# Fitting an antibody to a STAS-like domain

How does an antibody grip a mostly helical surface where charged side chains sit among aromatic and aliphatic ones? Covering the greasy parts releases water, but any charge or polar group buried with them needs a new partner. This is the problem posed by the target, a STAS-like domain-containing protein from Alphaproteobacteria, shown here as what may be a single domain.

Target sequence: MVITVLDHVPHCYTPQDGTVILALLRPAFARGQRITLSFSGVSDVPSSFINASLVPFVQAYGADWVKAHLVLTGVTRQVADMVRRCFANAERILEAA

Starting antibody Fv, heavy and light chains: VH: DVQLQESGPSLVKPSQTLSLTCSVTGDYSGFFLWSWIRKFPGNRLEYMGYVDYDDEQYYNPSLKSRISITRDTSKNQYYLDLNSVTTEDTATYYCANLQRYYWGQGTLVTVSA VL: DIVLTQSPATLSVTPGNSVSLSCRASQSVLNLLHWYQQKSHESPRLLIKAASTRMSGIPSRFSGSGSGTDFTLSINSVETEDFGMYFCQQYLRPPVTFGGGTKLEIK

Structure prediction before any mutation:
């Protein structure tokens, strides 16, 4: 299953934009589905977007689970780095608690 | 550190609703899913379902018509309601967060006439 | 549902000897498998996460191995505090499922 981010939000700038993507992914992940999320046309994203769209799944299922069920495509280096940083931070907080 | 503690009746009659409370203390800020799990006689464990931080519920299909999981954030509590119980629902019930590996102590609920 | 089959159901051992506990999945769970210990009147305690990662505070005599469908929990030189129930759990595919358990008891 492929979800293209810009088919559902005009930009990836705000936590509100992120919650739209979270809502699309949540029922699929609850059923254990593997999703391809395409960032085609997106040059960069702030951490607030990633923290609202994807990080809740790291908190719910763990980063190893998310990596098994989420494939990111069409990412620029900035987008890939932002996702990596946000996931690493979320895991660090989980381990510290 | 976090503690979870189940409370509720230890005996429920068939056809009634089993209702349990999980009280949570400590720093649960990292909890995303609020789960119930039960252990049957003979040591079989069954994941029952969860309520999430946004109050969305996900239930094991084996239970979906009978189960309700809810929470009250003002009391730091979440709840299990299991309707129309039979003797096959006799089990030790645990509240848990599996991502942070916290389990309550468990409470035995016997369903008997 | 993914079925996890644990064997043996009961394992009797003299302290000091080593044992291996088996967990087999009905379909691949990758490495998304946990091992728990549960002693009488206690809640489950996570020993090994993600097939092979020993949790902090767990003695080095515990180790996990395997991937896909076949997993093993090994306990070298069993100590008296190790007796109890051991469960595997998969978390790849909902619903989360558990194995039937292996009881480790004194011989």
């Amino acid at each position: 299953m492929v979800i293209t981010v810009l088919d559902h939000v005009p930009h990836c700038y705000t936590p509100q934009d992120g919650t739209v993507i979270l809502a699309l992914l949540r029922p699929a992940f609850a059923r254990g589905q593997r999703i391809t999320l395409s960032f085609s046309g997106v040059s960069d994203v702030p951490s607030s977007f990633i923290n609202a769209s994807l990080v809740p799944f790291v908190q719910a299922y763990g980063a190893d689970w998310v990596k098994a069920h989420l494939v990111l495509t069409g990412v620029t280096r900035q987008v890939a780095d932002m996702v990596r940083r946000c996931f690493a931070n979320a895991e660090r907080i989980l381990e510290a608690a | 550190d976090v503690q979870l503690q189940e409370s509720g009746p230890s005996l429920v009659k068939p056809s009634q609703t089993l209702s349990l409370t999980c009280s949570v203390t400590g720093d649960y800020s990292g909890f995303f899913l609020w789960s119930w799990i039960r252990k049957f006689p003979g040591n079989r464990l069954e994941y029952m379902g969860y309520v999430d931080y946004d109050d969305e519920q996900y239930y094991n299909p084996s239970l979906k018509s009978r189960i309700s999981i809810t929470r009250d954030t003002s009391k730091n509590q979440y709840y299990l309601d299991l309707n129309s119980v039979t003797t096959e629902d006799t089990a030790t019930y645990y509240c848990a967060n599996l991502q942070r590996y916290y389990w309550g102590q468990g409470t035995l609920v016997t369903v008997s006439a | 549902d993914i079925v996890l089959t644990q064997s043996p159901a009961t394992l009797s051992v003299t302290p000091g000897n080593s044992v291996s506990l088996s967990c087999r999945a009905s379909q691949s769970v990758l490495n998304l498998l946990h091992w728990y210990q549960q002693k009488s009147h206690e809640s489950p305690r996570l020993l090994i996460k993600a097939a092979s990662t020993r949790m902090s505070g767990i003695p080095s005599r515990f180790s996990g191995s395997g991937s896909g469908t076949d997993f093993t929990l090994s306990i070298n030189s069993v100590e008296t505090e190790d007796f109890g129930m051991y469960f595997c759990q998969q978390y790849l595919r909902p619903p989360v499922t558990f194995g039937g358990g292996t009881k480790l008891e004194i011989k």

Nothing here is measured in a lab: the structures are computed, and each effect is judged from the modelled interface. Numbering runs sequentially along each chain, not by an antibody scheme. A script picks the swaps and applies them to the best design so far, which is also the basis for comparison.

## Heavy Y50K + light P94A

Problem: Heavy Tyr50 hydrogen-bonds to target Tyr61, and light Pro94 rests against target Arg31 and Gly32. What happens with lysine and alanine in their places?

Solution: Predicted binding is weaker, and the starting design stays. The model cannot place the antibody with confidence. Losing proline's rigidity or the tyrosine's hydrogen bond could be responsible.

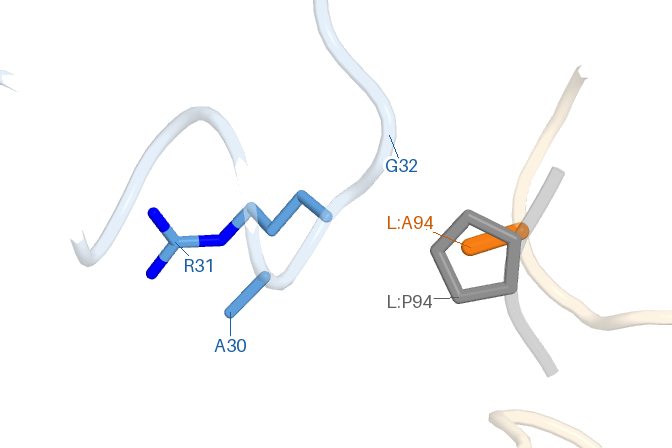
Light P94A near target Ala30, Arg31 and Gly32, with the old side chain gray, the new one orange and the target blue. Here and below, any dashes link polar atoms that lie close in one sampled model; some don't hold up in repeat predictions, and the text doesn't count them.

## Heavy L33F + heavy Y53G

Problem: Heavy Leu33 lies against target Ala60 and Tyr61, while heavy Tyr53 covers target Pro56. How does the design fare if one gains a ring and the other loses its side chain?

Solution: Predicted affinity decreases sharply, and both swaps are dropped. No reliable pose emerges. Phenylalanine may crowd the target helix, or glycine may loosen CDR-H2.

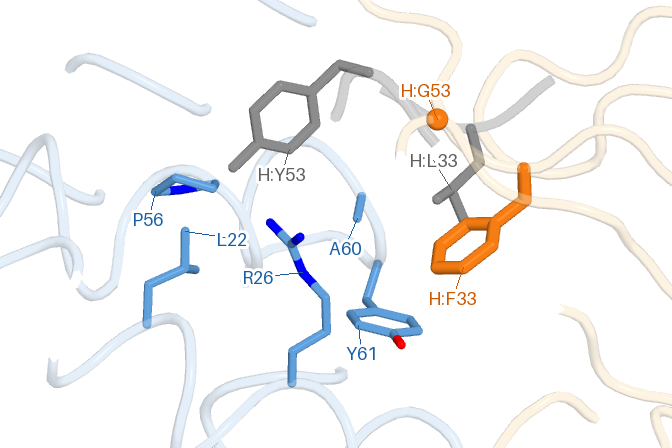
Heavy L33F + Y53G near target Pro56, Ala60 and Tyr61.

## Heavy D54E + light Y91H

Problem: Heavy Asp54 forms a salt bridge with target Arg26. Light Tyr91 packs against and hydrogen-bonds to target Asp64, and its backbone bonds to target Trp65. What do a longer acid and a smaller ring do?

Solution: The pair is predicted to be deleterious and is not kept. Glu54 finds no stable contact, His91 only grazes target Trp65 and His69, and light Leu92 loses its backbone bond to Trp65. Similar chemistry apparently does not guarantee the right reach.

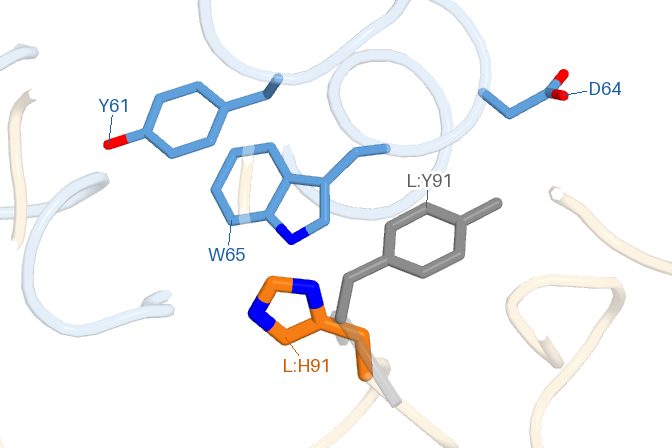
Light Y91H near target Tyr61, Asp64 and Trp65.

## Heavy Y58G + light Y91W

Problem: Heavy Tyr58 just brushes target Ala30, and light Tyr91 engages target Asp64 and Trp65. What follows from glycine at the first and tryptophan at the second?

Solution: Predicted binding is much weaker, so neither stays. The complex has no trustworthy pose. Tryptophan is bulkier and lacks tyrosine's hydroxyl, though glycine could also unsettle the heavy chain.

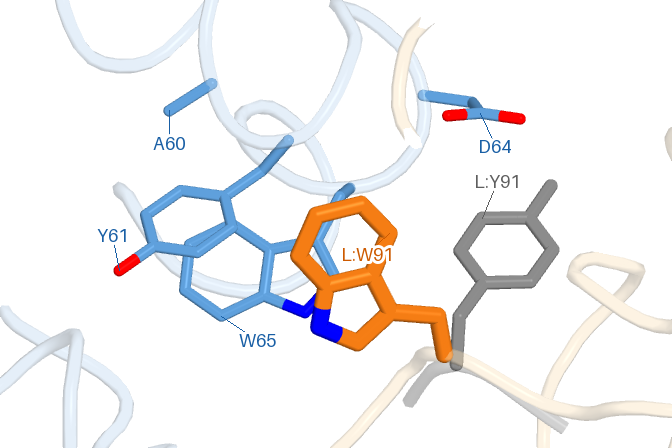
Light Y91W overlaid on the earlier design's pose, near target Asp64 and Trp65.

## Heavy Y58F + heavy R100M

Problem: Heavy Tyr58 skims target Ala30. Heavy Arg100 hydrogen-bonds to the backbone of target Leu94 and lies along Leu94 and Ala97. How do less polar replacements fare?

Solution: They are predicted to be strongly deleterious and are discarded. The pose is uncertain. Methionine cannot donate arginine's hydrogen bond, a plausible cost, but the swap at 58 may also matter.

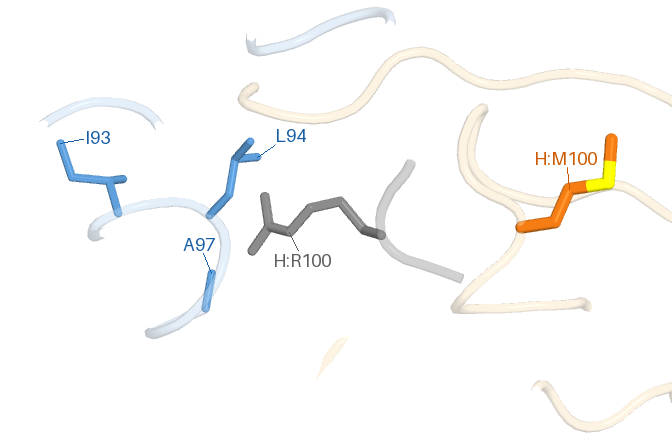
Heavy R100M overlaid on the earlier design's pose, near target Ile93, Leu94 and Ala97.

## Light L32I + light L92I

Problem: Light Leu32 packs against target Asp64 and Trp65. Light Leu92 contacts target His69 and makes backbone hydrogen bonds to Trp65 and His69. Does switching both to their isomer matter?

Solution: Predicted affinity decreases steeply, and the leucines remain. No dependable pose is found. Isoleucine branches closer to the backbone, which may distort either loop.

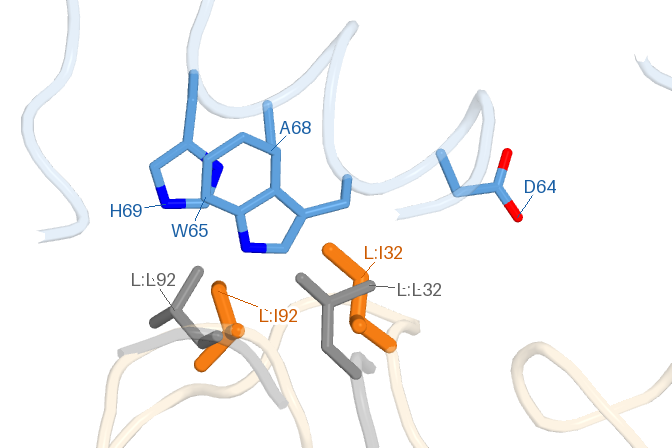
Light L32I + L92I near target Asp64, Trp65 and His69.

## Heavy L33Y + heavy R100I

Problem: Heavy Leu33 touches target Ala60 and Tyr61, and heavy Arg100 holds target Leu94 and Ala97. What about tyrosine and isoleucine here?

Solution: Far weaker predicted binding rules the pair out. The model settles on no clear arrangement. Both earlier suspects recur: a ring at 33 and no side-chain hydrogen-bond donor at 100.

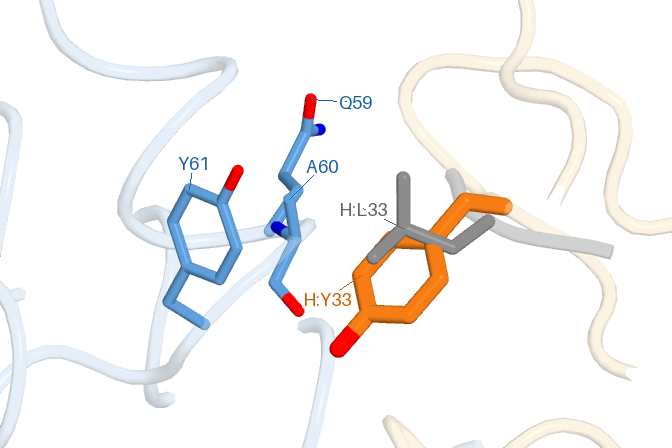
Heavy L33Y overlaid on the earlier design's pose, near target Gln59, Ala60 and Tyr61.

## Heavy L33V + heavy Y53K

Problem: Heavy Leu33 meets target Ala60 and Tyr61, and heavy Tyr53 sits on target Pro56. What do a shorter branch and a flexible cation bring?

Solution: Predicted binding is stronger, making this the best design so far. Val33 packs against Ala60 alone, Lys53 grazes target Gln59, and heavy Phe32 leaves Ala60. The contacts offer no obvious explanation, though less bulk may let the loops settle better.

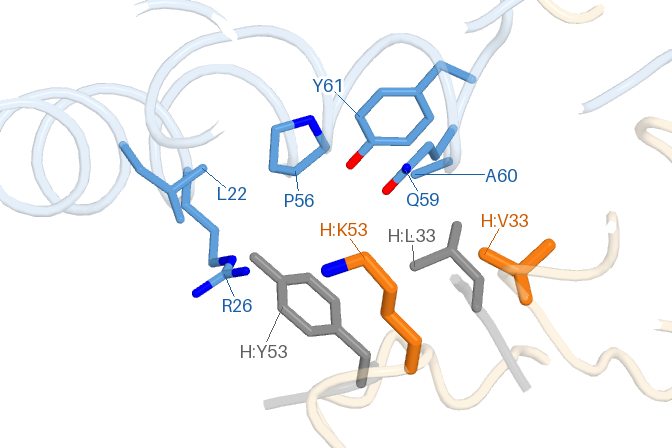
Heavy L33V + Y53K near target Pro56, Gln59, Ala60 and Tyr61.

## Heavy Q57P + heavy Y102F

Problem: Heavy Gln57 has no lasting target contact, and heavy Tyr102 only brushes target Ala97. What is the effect of proline and phenylalanine at these margins?

Solution: Predicted affinity increases, and both swaps carry forward. Neither new residue touches the target consistently, so contacts do not explain the gain. Proline might stiffen CDR-H2 in a useful shape.

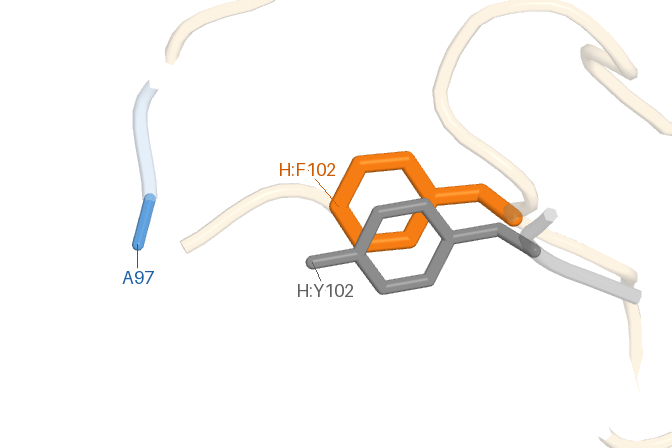
Heavy Y102F near target Ala97.

## Heavy Y50R + heavy E56Y

Problem: Heavy Tyr50 now both packs against and hydrogen-bonds to target Tyr61, while heavy Glu56 lies against target Arg26. How do arginine and tyrosine compare?

Solution: The pair is predicted to be beneficial and joins the best design so far. Arg50 keeps both interactions with Tyr61, and Tyr56 packs against Arg26. Each site now pairs an arginine with an aromatic ring, which may favor stacking. Lysine, tried earlier at 50, lacks that flat guanidinium group. Neither swap can take sole credit.

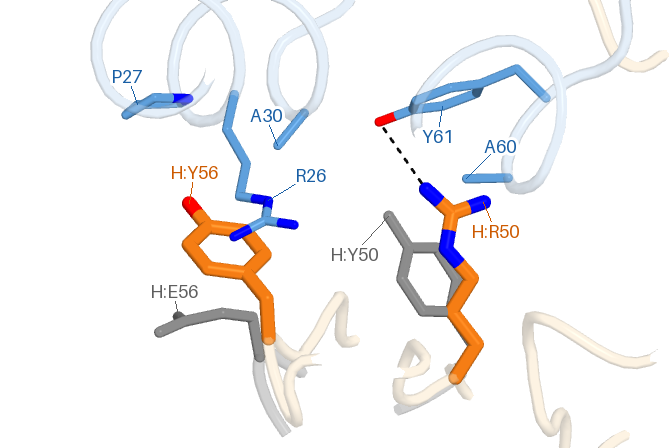
Heavy Y50R + E56Y near target Arg26 and Tyr61.

## Heavy F32S + heavy V33L

Problem: Heavy Phe32 now nestles against target Gln59, Ile93 and Leu94, with heavy Val33 on target Ala60. What if the first shrinks and the second returns to leucine?

Solution: Predicted affinity decreases, so both are rejected. Ser32 only skims Gln59 and Ala60. Leu33 regains target Tyr61, but heavy Arg50 stops packing there, and the hydrogen bond from heavy Gln99 moves from the Ala60 backbone to that of Gln59. Lost hydrophobic cover and crowding may both contribute.

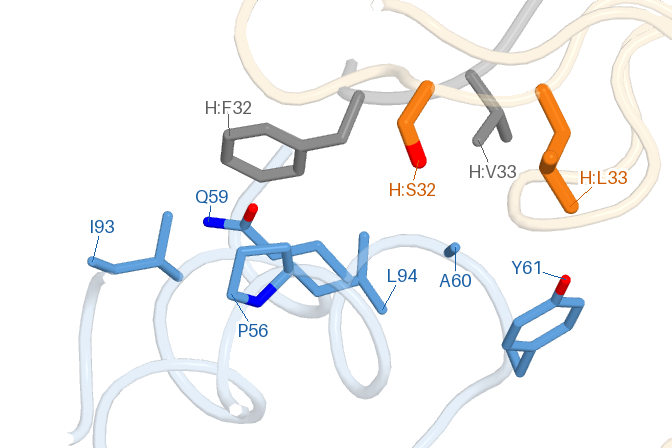
Heavy F32S + V33L near target Gln59, Ala60, Tyr61, Ile93 and Leu94.

## Heavy V33W + light L30I

Problem: Heavy Val33 contacts target Ala60, and light Leu30 lightly touches target Ala68. What do tryptophan and isoleucine change?

Solution: Predicted binding is much weaker, and the pair is set aside. Ile30 still grazes Ala68. Trp33 reaches Ala60 and target Tyr61, while heavy Arg50 loses its packing on Tyr61, heavy Gln99 again shifts to target Gln59, and heavy Phe32 trades target Leu94 for Ala60. Although light Tyr91 gains packing on target Trp65, the large ring seems to displace its neighbors.

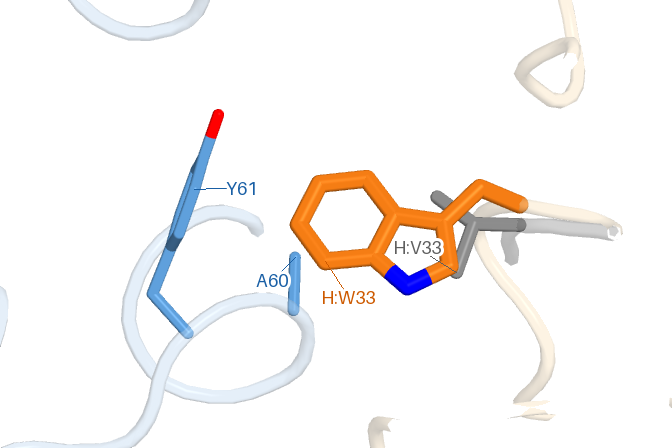
Heavy V33W near target Ala60 and Tyr61, with the old binder overlaid on the new pose.

## Heavy G30T + light Y91V

Problem: Heavy Gly30 brushes target Ile93 and Leu94, while light Tyr91 bonds to target Asp64 and Trp65. How does a small branched residue suit each position?

Solution: This design is not kept, as its predicted binding is weaker. Thr30 packs against Ile93. Val91 retains the backbone bond to Trp65 but loses hold of Asp64, which probably outweighs the added packing.

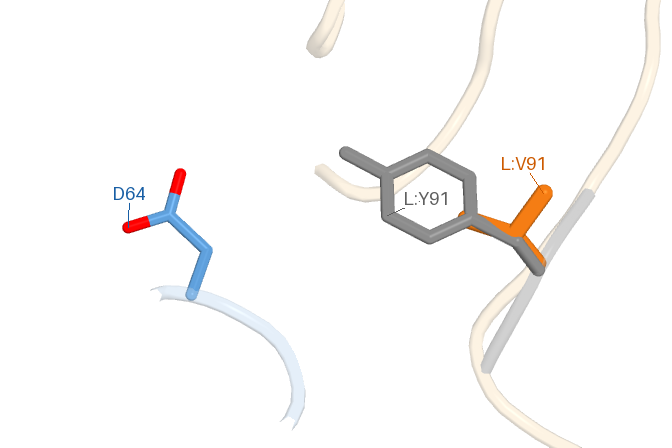
Light Y91V near target Asp64.

## Heavy F32Y + heavy Y56R

Problem: Heavy Phe32 covers target Gln59, Ile93 and Leu94, and heavy Tyr56 lies against target Arg26. What comes of adding a hydroxyl to one and making the other arginine?

Solution: The swaps are predicted to be highly deleterious and are dropped. Tyr32 keeps Gln59 and Leu94 but loses Ile93. Arg56 packs against Arg26, bringing like charges together, and heavy Asp52 loses its salt bridge to Arg26. Repulsion is a likely contributor.

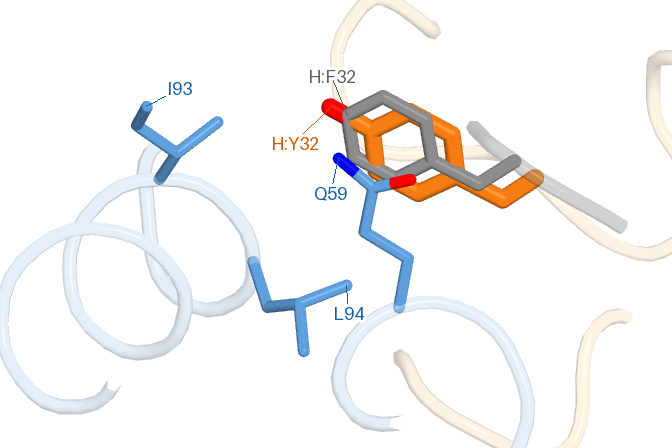
Heavy F32Y near target Gln59, Ile93 and Leu94.

## Light Y91F + light L92I

Problem: Light Tyr91 and Leu92 make backbone bonds to target Trp65, with Tyr91 also engaging target Asp64 and Leu92 target His69. What do their close relatives do?

Solution: Predicted affinity decreases greatly, so the originals stay. The backbone bonds survive, but Phe91 neither bonds to nor packs against Asp64, and Ile92 no longer packs against His69. The side chains appear to supply a fit that the backbone alone cannot.

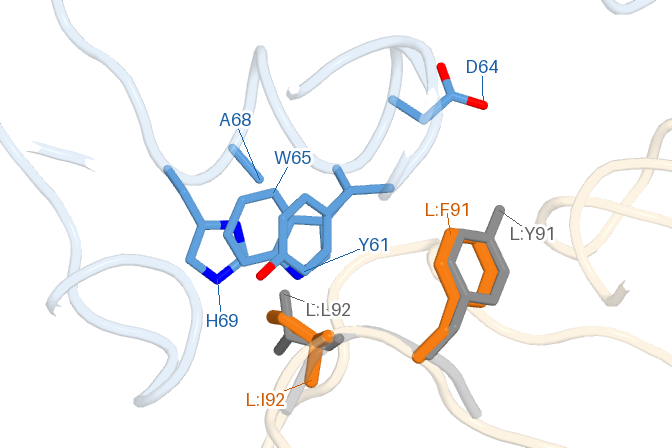
Light Y91F + L92I near target Asp64, Trp65 and His69.

## Heavy D52E + heavy Y56D

Problem: Heavy Asp52 forms a salt bridge with target Arg26, and heavy Tyr56 packs against it. How does the arginine respond to glutamate at 52 and aspartate at 56?

Solution: Predicted binding is far weaker, and neither swap is retained. Glu52 only grazes target Ala60, and Asp56 makes no lasting contact. Heavy Asp54 exchanges its salt bridge for a backbone bond to Arg26, while heavy Asp55 takes over the bridge and packs there. Placement of the acids seems to matter more than total charge.

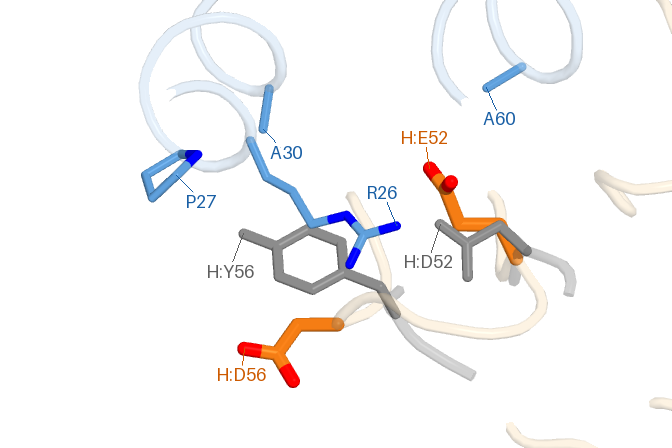
Heavy D52E + Y56D near target Arg26 and Ala60.

## What this target wants

The best design overall carries heavy L33V + Y50R + Y53K + E56Y + Q57P + Y102F, with the light chain unchanged. Its predicted binding is far stronger than at the start, and its interface is modelled with confidence.

Final sequence: VH: DVQLQESGPSLVKPSQTLSLTCSVTGDYSGFFVWSWIRKFPGNRLEYMGRVDKDDYPYYNPSLKSRISITRDTSKNQYYLDLNSVTTEDTATYYCANLQRYFWGQGTLVTVSA VL: DIVLTQSPATLSVTPGNSVSLSCRASQSVLNLLHWYQQKSHESPRLLIKAASTRMSGIPSRFSGSGSGTDFTLSINSVETEDFGMYFCQQYLRPPVTFGGGTKLEIK

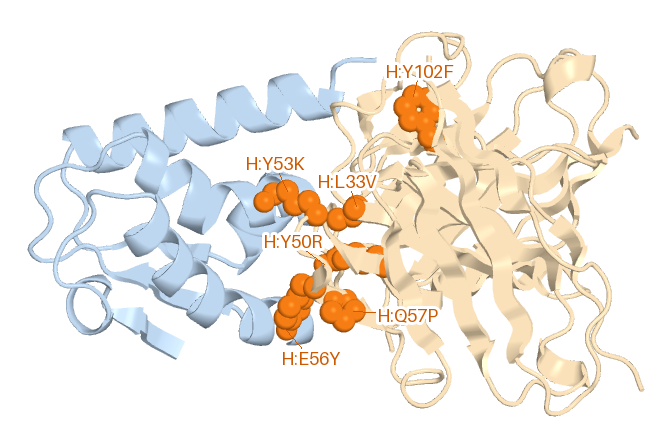
The whole final complex, with the target pale blue, the binder pale orange and the side chains that differ from the start as orange spheres.

Because every design changes a pair of residues, preferences at single positions remain inferences. Around target Arg26, the predictions favor short acids at heavy 52 and 54 and an aromatic ring at heavy 56. They favor a compact valine at heavy 33 against target Ala60, leaving room for heavy Arg50 to meet target Tyr61 and heavy Gln99 to bond to the Ala60 backbone. Near target Ile93 and Leu94, they favor a nonpolar ring at heavy 32 and a long hydrogen-bond donor, arginine, at heavy 100.

On the light chain, the predictions favor Tyr91 with its hydroxyl available to target Asp64, leucines at 32 and 92 along target Asp64, Trp65 and His69, and Pro94 against target Arg31 and Gly32.

They argue against rings at heavy 33, a positive charge at heavy 56, longer acids at heavy 52 or 54, and nonpolar residues at heavy 100. Even look-alike replacements for light Tyr91 and Leu92 appear best avoided.